# Mutating a minibinder against a Vibrio transposase helix

A tyrosine marks one end of this binding site, where a long helix lined with leucines and charged residues gives way to an acidic tail. It belongs to the target, an IS3/IS911 family transposase from Vibrio. The binder was a 71-residue miniprotein with two helices modelled against that stretch. Every structure and every effect on binding described here was computed, not measured.

Target sequence: MSRFSQERKEAILKKLLPPYSMSVKEVSEEEGISTATLYHWRQQLRDSGAAVPNSNTSSEQWSAQTKLAIVAETYSMTENELSQYCREKGLYPEQVQTWRSEFVQGIMSNKESEAQAKKQAKADKLEIKELKKDLRLKEKALAETAALLVLRKKLRAFYGEELEDD

Starting binder: SAEEDRRFLERLLALLASLSRFHRGLRRLMERRGPGMVEGRALFDELDRYFLRFRAIVEIVDAEDRRRRAQ

This is the structural model for those sequences.
């Protein structure tokens, strides 16, 4: 029947998306495949759950990179231009607006996570500093005790038992 | 651990008390005997320097322990 693999069909249909951003007509002319066949393939891949440009499903079918590219490309568009872009690419303007919101919200959540991690790292660094200080003081105390015990032994040998009566 | 820190501090305080008694006793002996104890004087002066440092360290450790318990 068809000599095109599913992977090959997906590769061809991806030319409709950034960075290629080709029209169905342009892909048709370049690949030598009828527009009707391209529309048919798009429908087949959508029914199979593959990521295709004309999907009404949630953002899970689109890679994060593809969503970002679409948001960036549509950022400066008028409402009419966005509607035309969405119609041509098989999207809804609401999908693009949702992706914009998700992207902004993800950046804000990431900033909060970064701030919390930084705060925790500062707290951990202070704790390590305090533990190192405490360890150094104890090491110094042990070193001083060793020297003092040696000196006490030497002084006892030098002065004898007279010292203990005192 | 908190238990180990407390035990360590107790050992330091006990040693400080023991060394304080020894230091006082030796000072009194040297004051009674006068300058005829020249050879022992150098050892005593060295002990005195180490004792003062040790006491200062133990006081810091003790103060930090008191501060932590007050929290």
């Amino acid at each position: 029947m068809s000599r095109f693999s599913q992977e090959r069909k997906e590769a061809i249909l991806k030319k409709l998306l950034p960075p290629y951003s080709m029209s169905v007509k342009e892909v048709s002319e370049e690949e030598g495949i009828s527009t009707a066949t391209l529309y048919h393939w798009r429908q087949q891949l959508r029914d199979s759950g593959a990521a295709v440009p004309n999907s009404n499903t949630s953002s899970e079918q689109w890679s994060a990179q593809t969503k970002l590219a679409i948001v960036a490309e549509t950022y400066s568009m008028t409402e009419n231009e966005l509607s035309q872009y969405c119609r041509e690419k098989g999207l809804y303007p609401e999908q693009v607006q949702t992706w914009r919101s998700e992207f902004v919200q993800g950046i804000m959540s990431n900033k909060e996570s970064e701030a919390q991690a930084k705060k925790q790292a500062k707290a951990d660094k202070l704790e390590i500093k305090e533990l190192k200080k405490d360890l150094r003081l104890k090491e110094k105390a042990l070193a001083e005790t060793a020297a003092l015990l040696v000196l006490r032994k030497k002084l006892r040998a030098f002065y004898g038992e007279e010292l203990e009566d005192d | 651990s908190a238990e180990e820190d407390r035990r360590f501090l107790e050992r330091l305080l006990a040693l400080l008390a023991s060394l304080s008694r020894f230091h006082r006793g030796l000072r009194r002996l040297m004051e009674r005997r006068g300058p005829g104890m020249v050879e022992g004087r150098a050892l005593f002066d060295e002990l005195d320097r180490y004792f003062l440092r040790f006491r200062a360290i133990v006081e810091i450790v003790d103060a930090e322990d008191r501060r932590r318990r007050a929290q």

Each step mutated the baseline, meaning the best design so far, and was compared with it. Residues numbered up to 71 are the binder's, and those from 130 onward are the target's.

## Step 1: F44P

F44P was predicted to impair binding severely and was discarded. Phe44, in the binder's second helix, had only grazed target Leu155, yet the proline variant could not be placed on the target with confidence. Proline lacks the backbone hydrogen that a helix uses for hydrogen bonding, so damage to the binder's own fold is the likely cause.

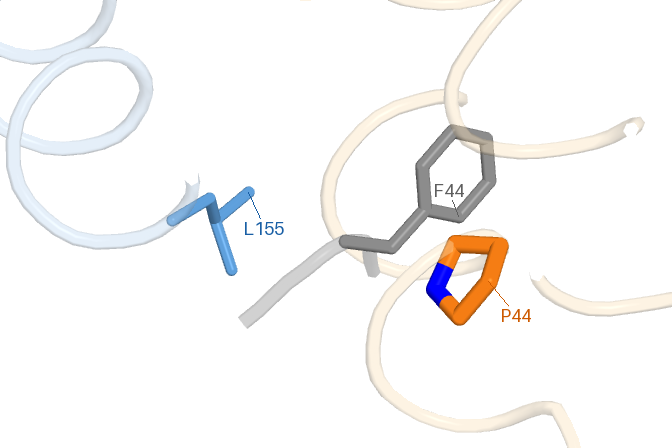
F44P beside target Leu155, with the old side chain in gray, the new one in orange and the target residue in blue. Only one of the repeated predictions is pictured each time, with dashes for its possible hydrogen bonds; the text goes by what most predictions agree on, which may be fewer bonds.

## Step 2: E64R

E64R was predicted to boost binding greatly and became the baseline. Glu64, late in the second helix, had made little contact beyond brushing target Lys133. Arginine rested against that lysine and formed salt bridges with target Glu130 and Asp134. Matching those acids probably outweighed the repulsion from Lys133 and the loss of a distant contact between binder Met37 and target Tyr159.

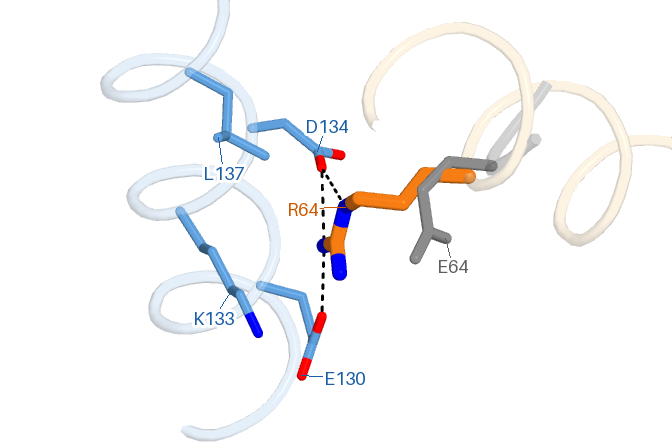
E64R with target Glu130, Lys133, Asp134 and Leu137.

## Step 3: S18E

S18E ranked about level with the baseline and was not kept. In the first helix, Ser18's hydrogen bond to target Arg152 became a salt bridge, perhaps an even trade between polar interactions.

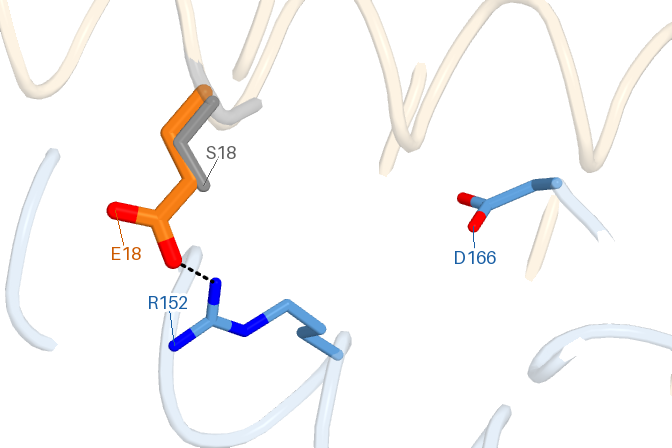
S18E with target Arg152 and Asp166.

## Step 4: Y50T

The calculation strongly disfavored Y50T, so tyrosine stayed. From the middle of the second helix, Tyr50 had covered target Glu144, Ala147, Leu148 and Leu151. With threonine, no reliable bound arrangement emerged. This short, beta-branched side chain may have both left the patch uncovered and weakened the helix.

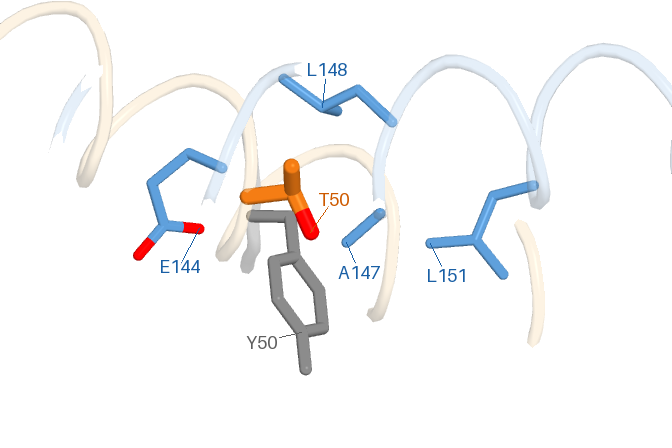
Y50T laid onto the earlier design's pose, with target Glu144, Ala147, Leu148 and Leu151.

## Step 5: L19F

L19F left predicted binding essentially unchanged and was set aside. Leu19 had leaned on target Leu148, and phenylalanine also reached Thr145, Leu149 and Arg152. However, binder Leu15 lost its hold on Thr145, so the larger ring may have partly replaced a neighbor's packing.

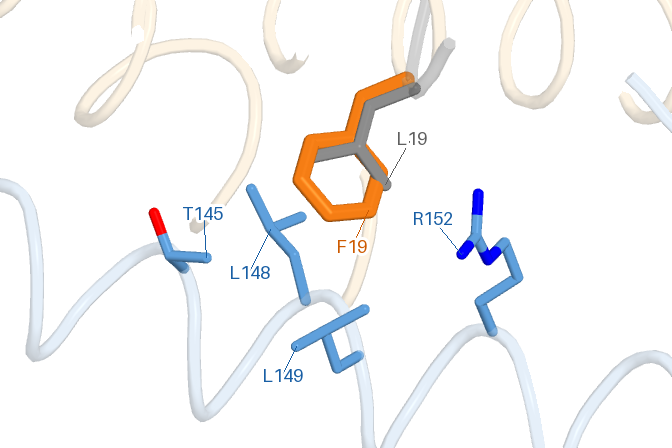
L19F with target Thr145, Leu148, Leu149 and Arg152.

## Step 6: F8D

F8D ranked far lower and was dropped. Phe8, early in the first helix, had lain against target Lys138 and Leu142. Aspartate hardly reached the lysine, the binder shifted, and its Leu12 came away from target Ala141. An acid near a lysine can look attractive, but the ring's nonpolar packing apparently mattered more.

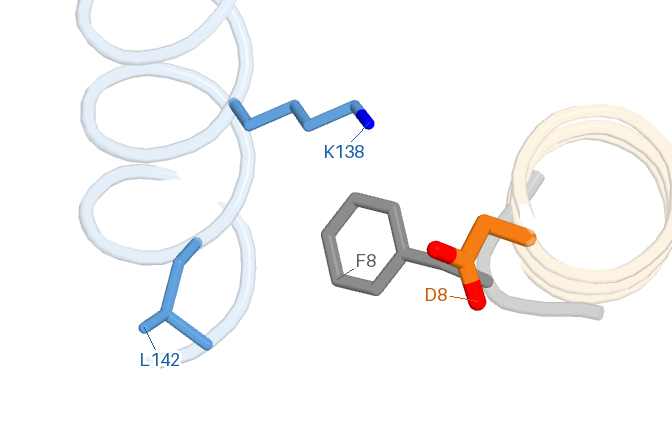
F8D with target Lys138 and Leu142.

## Step 7: L15A + L43Y + Y50L

L15A + L43Y + Y50L made no clear difference to the ranking, and the baseline stood. Ala15 gave up most of the contact with target Thr145. Tyr43 kept target Lys154 and Leu155 while adding Leu151 and Phe158. Leu50 held Glu144, Ala147 and Leu148 but lost Leu151. Gains may have offset losses, and in this combination, at least, position 50 did not need a ring.

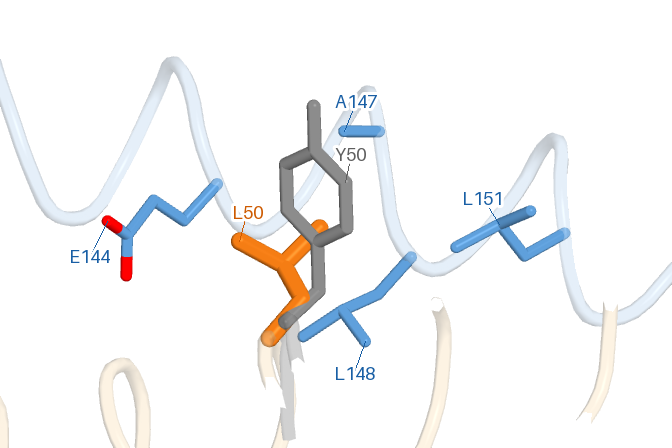
Y50L with target Glu144, Ala147, Leu148 and Leu151.

## Step 8: Y50H

Y50H was predicted to improve binding and joined E64R in the baseline. Histidine preserved tyrosine's packing against target Ala147, Leu148 and Leu151, and turned a simple contact with Glu144 into a hydrogen bond. A compact polar ring seems well suited to a hydrophobic patch with an acid at its edge.

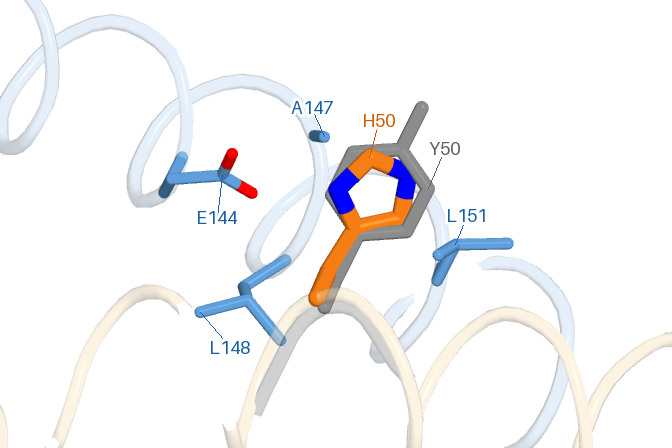
Y50H with target Glu144, Ala147, Leu148 and Leu151.

## Step 9: L15T

The calculation was indifferent to L15T, which was not adopted. Leu15 had rested on target Thr145, whereas threonine only skimmed it, suggesting that this first-helix contact contributed little.

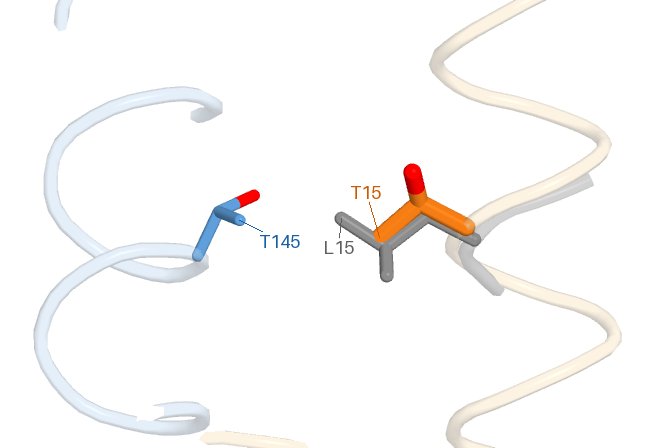
L15T with target Thr145.

## Step 10: F8V + S18N + G40W

F8V + S18N + G40W gave a poorer predicted binder and was rejected. Val8 retained target Lys138 but lost Leu142. Asn18 hydrogen-bonded to target Arg152, which serine only brushed in this baseline, and Trp40 pressed on target Phe158 and Tyr159, where glycine had offered little.

Elsewhere, binder Leu12, Phe22 and Glu39 lost contact with target Ala141, Leu155 and Phe158, respectively. A cost for removing Phe8 would agree with step 6, but the mutations' effects cannot be separated.

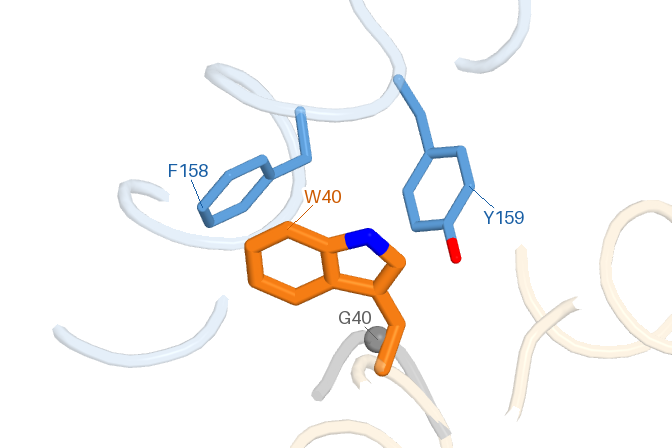
G40W with target Phe158 and Tyr159.

## Step 11: M30Y + E46F + F54T

M30Y + E46F + F54T was predicted to diminish binding sharply, leaving the baseline in place. Met30 had grazed target Tyr159 and Glu46 had lain against Leu151, but neither replacement found a stable partner on the target. Phe54 had spanned target Ala141, Glu144, Thr145 and Leu148, while threonine kept only Glu144 and Leu148. Losing this central ring is a plausible cause, though it was never tested alone and contacts also changed elsewhere.

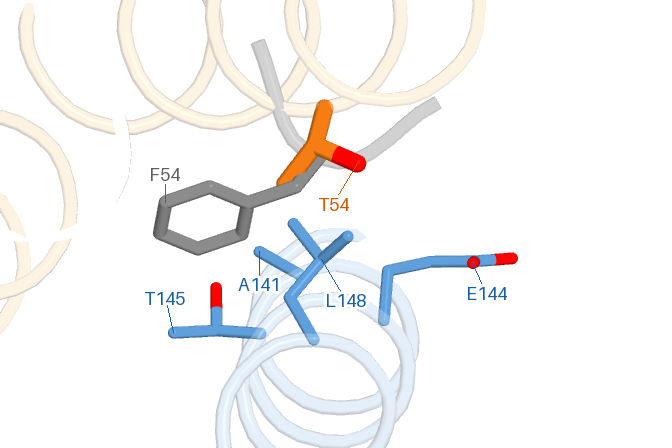
F54T with target Ala141, Glu144, Thr145 and Leu148.

## Step 12: R53K

R53K ranked about the same, so arginine remained. Lysine still lay against target Glu144 but lacked arginine's salt bridge. Along the same helix, binder Val61 gained contact with target Leu137, and His50 lost Leu151. The salt bridge did not appear essential.

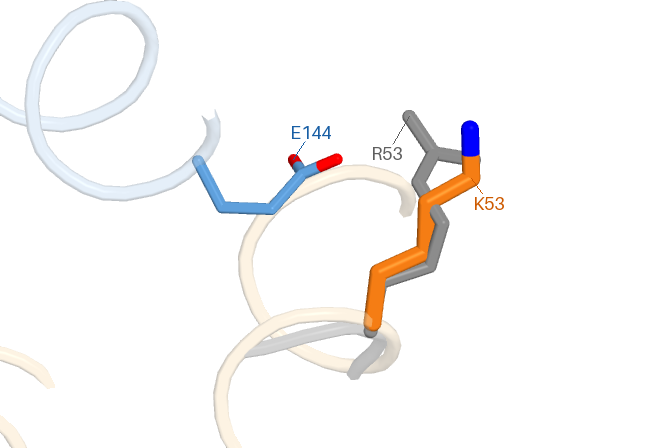
R53K with target Glu144.

## Step 13: S18E + L26A + L29P

S18E + L26A + L29P produced a comparable predicted binder and was not carried forward. Glu18 formed a salt bridge with target Arg152. Leu26 and Leu29 had together covered target Leu155, Tyr159, Glu162 and Leu163, but their replacements merely brushed Leu163. Binder Met30, Arg33 and Met37 took up contact with Tyr159, possibly compensating. The contacts do not explain why a helical proline was tolerated here.

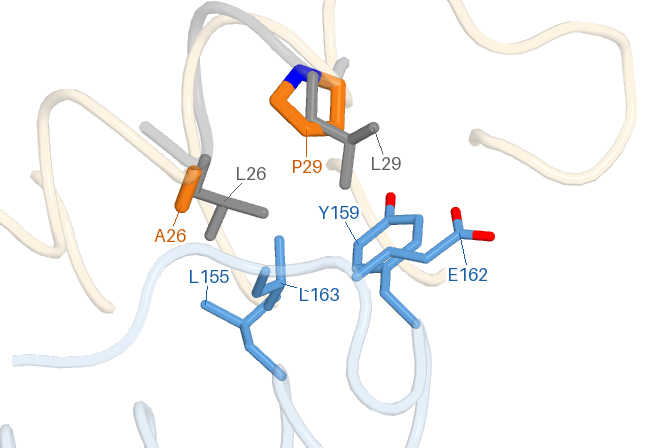
L29P and L26A with target Leu155, Tyr159, Glu162 and Leu163.

## Step 14: I60A

I60A had little effect on predicted binding, and isoleucine stayed. Alanine surrendered most of the packing against target Leu137, while contacts around distant Phe158 and Tyr159 rearranged. Binder Ile57, one turn away, may have been close enough to cover the leucine.

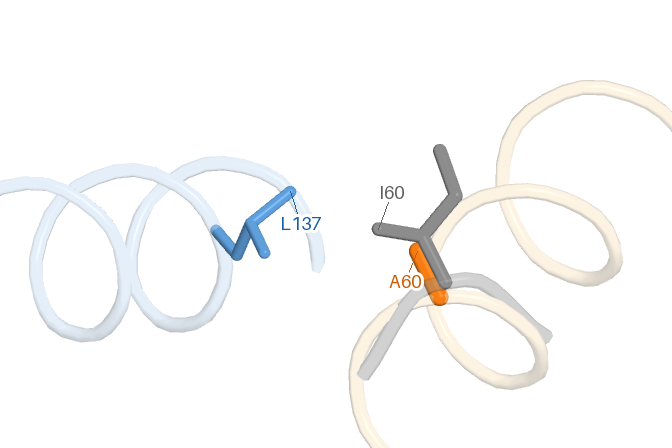
I60A with target Leu137.

## Step 15: R33I

R33I was neither favored nor disfavored by the calculation, so the baseline held. Near the end of the first helix, a salt bridge to target Glu162 gave way to nonpolar contact with Tyr159, apparently of similar worth.

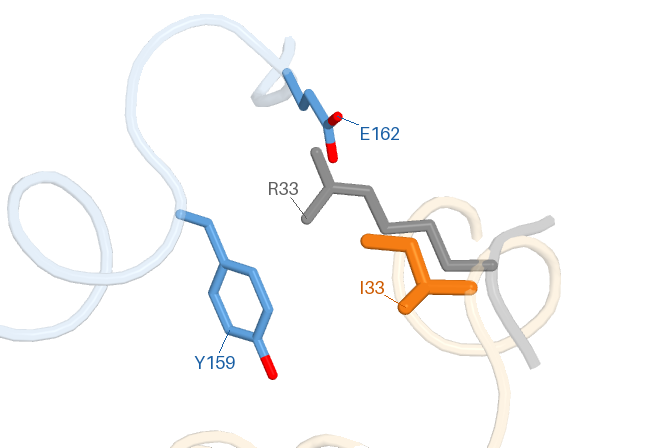
R33I with target Tyr159 and Glu162.

## Step 16: S18E + L26A + V61M

S18E + L26A + V61M ranked higher and became the baseline. Glu18 again paired with target Arg152, and Ala26 again gave up leucine's packing on Leu155, Tyr159 and Leu163. Where Val61 had scarcely reached target Leu137, the longer methionine lay against both Leu137 and Lys138. Binder Leu19 also gained contact with Arg152, and Arg21 made a backbone hydrogen bond with target Asp166.

S18E had been neutral alone and alongside L26A + L29P, which points toward V61M. However, that proline could have masked a benefit, so the gain belongs to the combination.

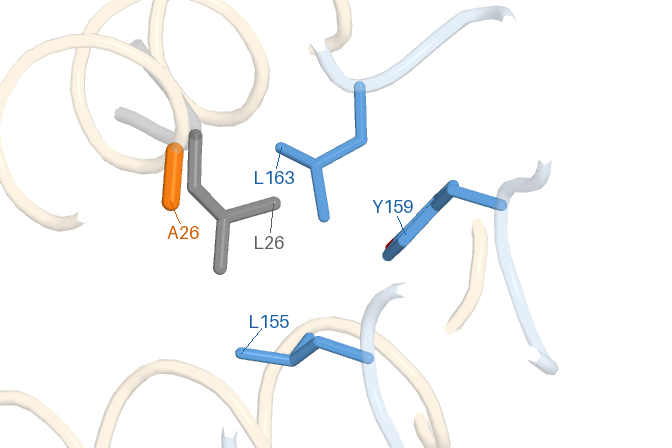
L26A with target Leu155, Tyr159 and Leu163.

## Step 17: L15G

L15G ranked on a par with the baseline and was not retained. Glycine lost the contact with target Thr145 and made no lasting new one. Together with the alanine and threonine variants, this suggests that the interface depended little on the side chain at position 15.

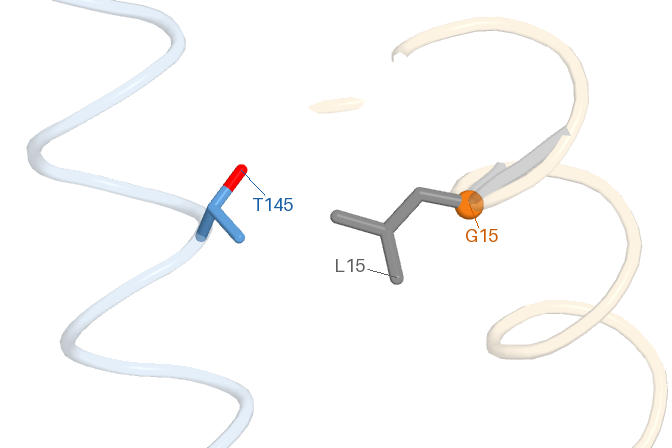
L15G with target Thr145.

## The best design

The best design came from step 16. It carried S18E + L26A + Y50H + V61M + E64R and ranked far higher than the start, with a confidently predicted interface.

Final binder: SAEEDRRFLERLLALLAELSRFHRGARRLMERRGPGMVEGRALFDELDRHFLRFRAIVEIMDARDRRRRAQ

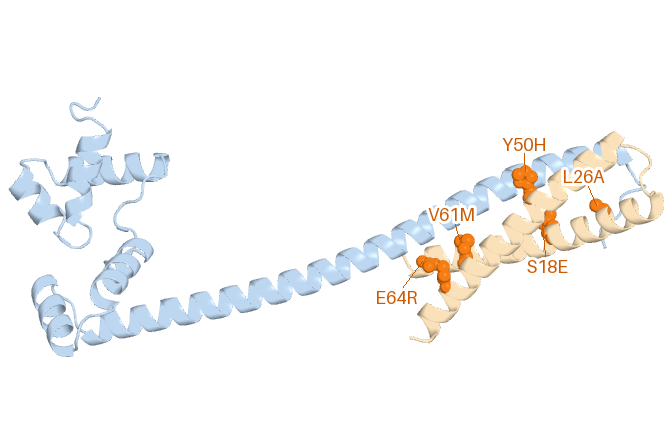
The whole final complex, with the target in pale blue, the binder in pale orange and the side chains that differ from the start as orange spheres.

## What this target wants from a binder

The predictions favored a hydrophobic strip running along the target helix. Binder Phe8 covered target Lys138 and Leu142, while Leu19, Leu47 and Phe54 gathered around Leu148, and Phe22 reached Leu155 and the tail. Every variant that replaced Phe8 or Phe54 ranked lower, although only Phe8 was mutated alone.

They also favored polar partners beside that strip: arginine at position 64 for target Glu130 and Asp134, and histidine at 50 to cover Leu148 and Leu151 while hydrogen-bonding to Glu144. Glutamate at 18, facing target Arg152, and methionine at 61, on Leu137, were favored as a set with alanine at 26.

Positions 15, 33, 53 and 60 tolerated the substitutions tried, and a larger ring at 19 brought no predicted gain. The calculations argued most clearly against proline at 44, threonine at 50 and aspartate in place of the ring at 8.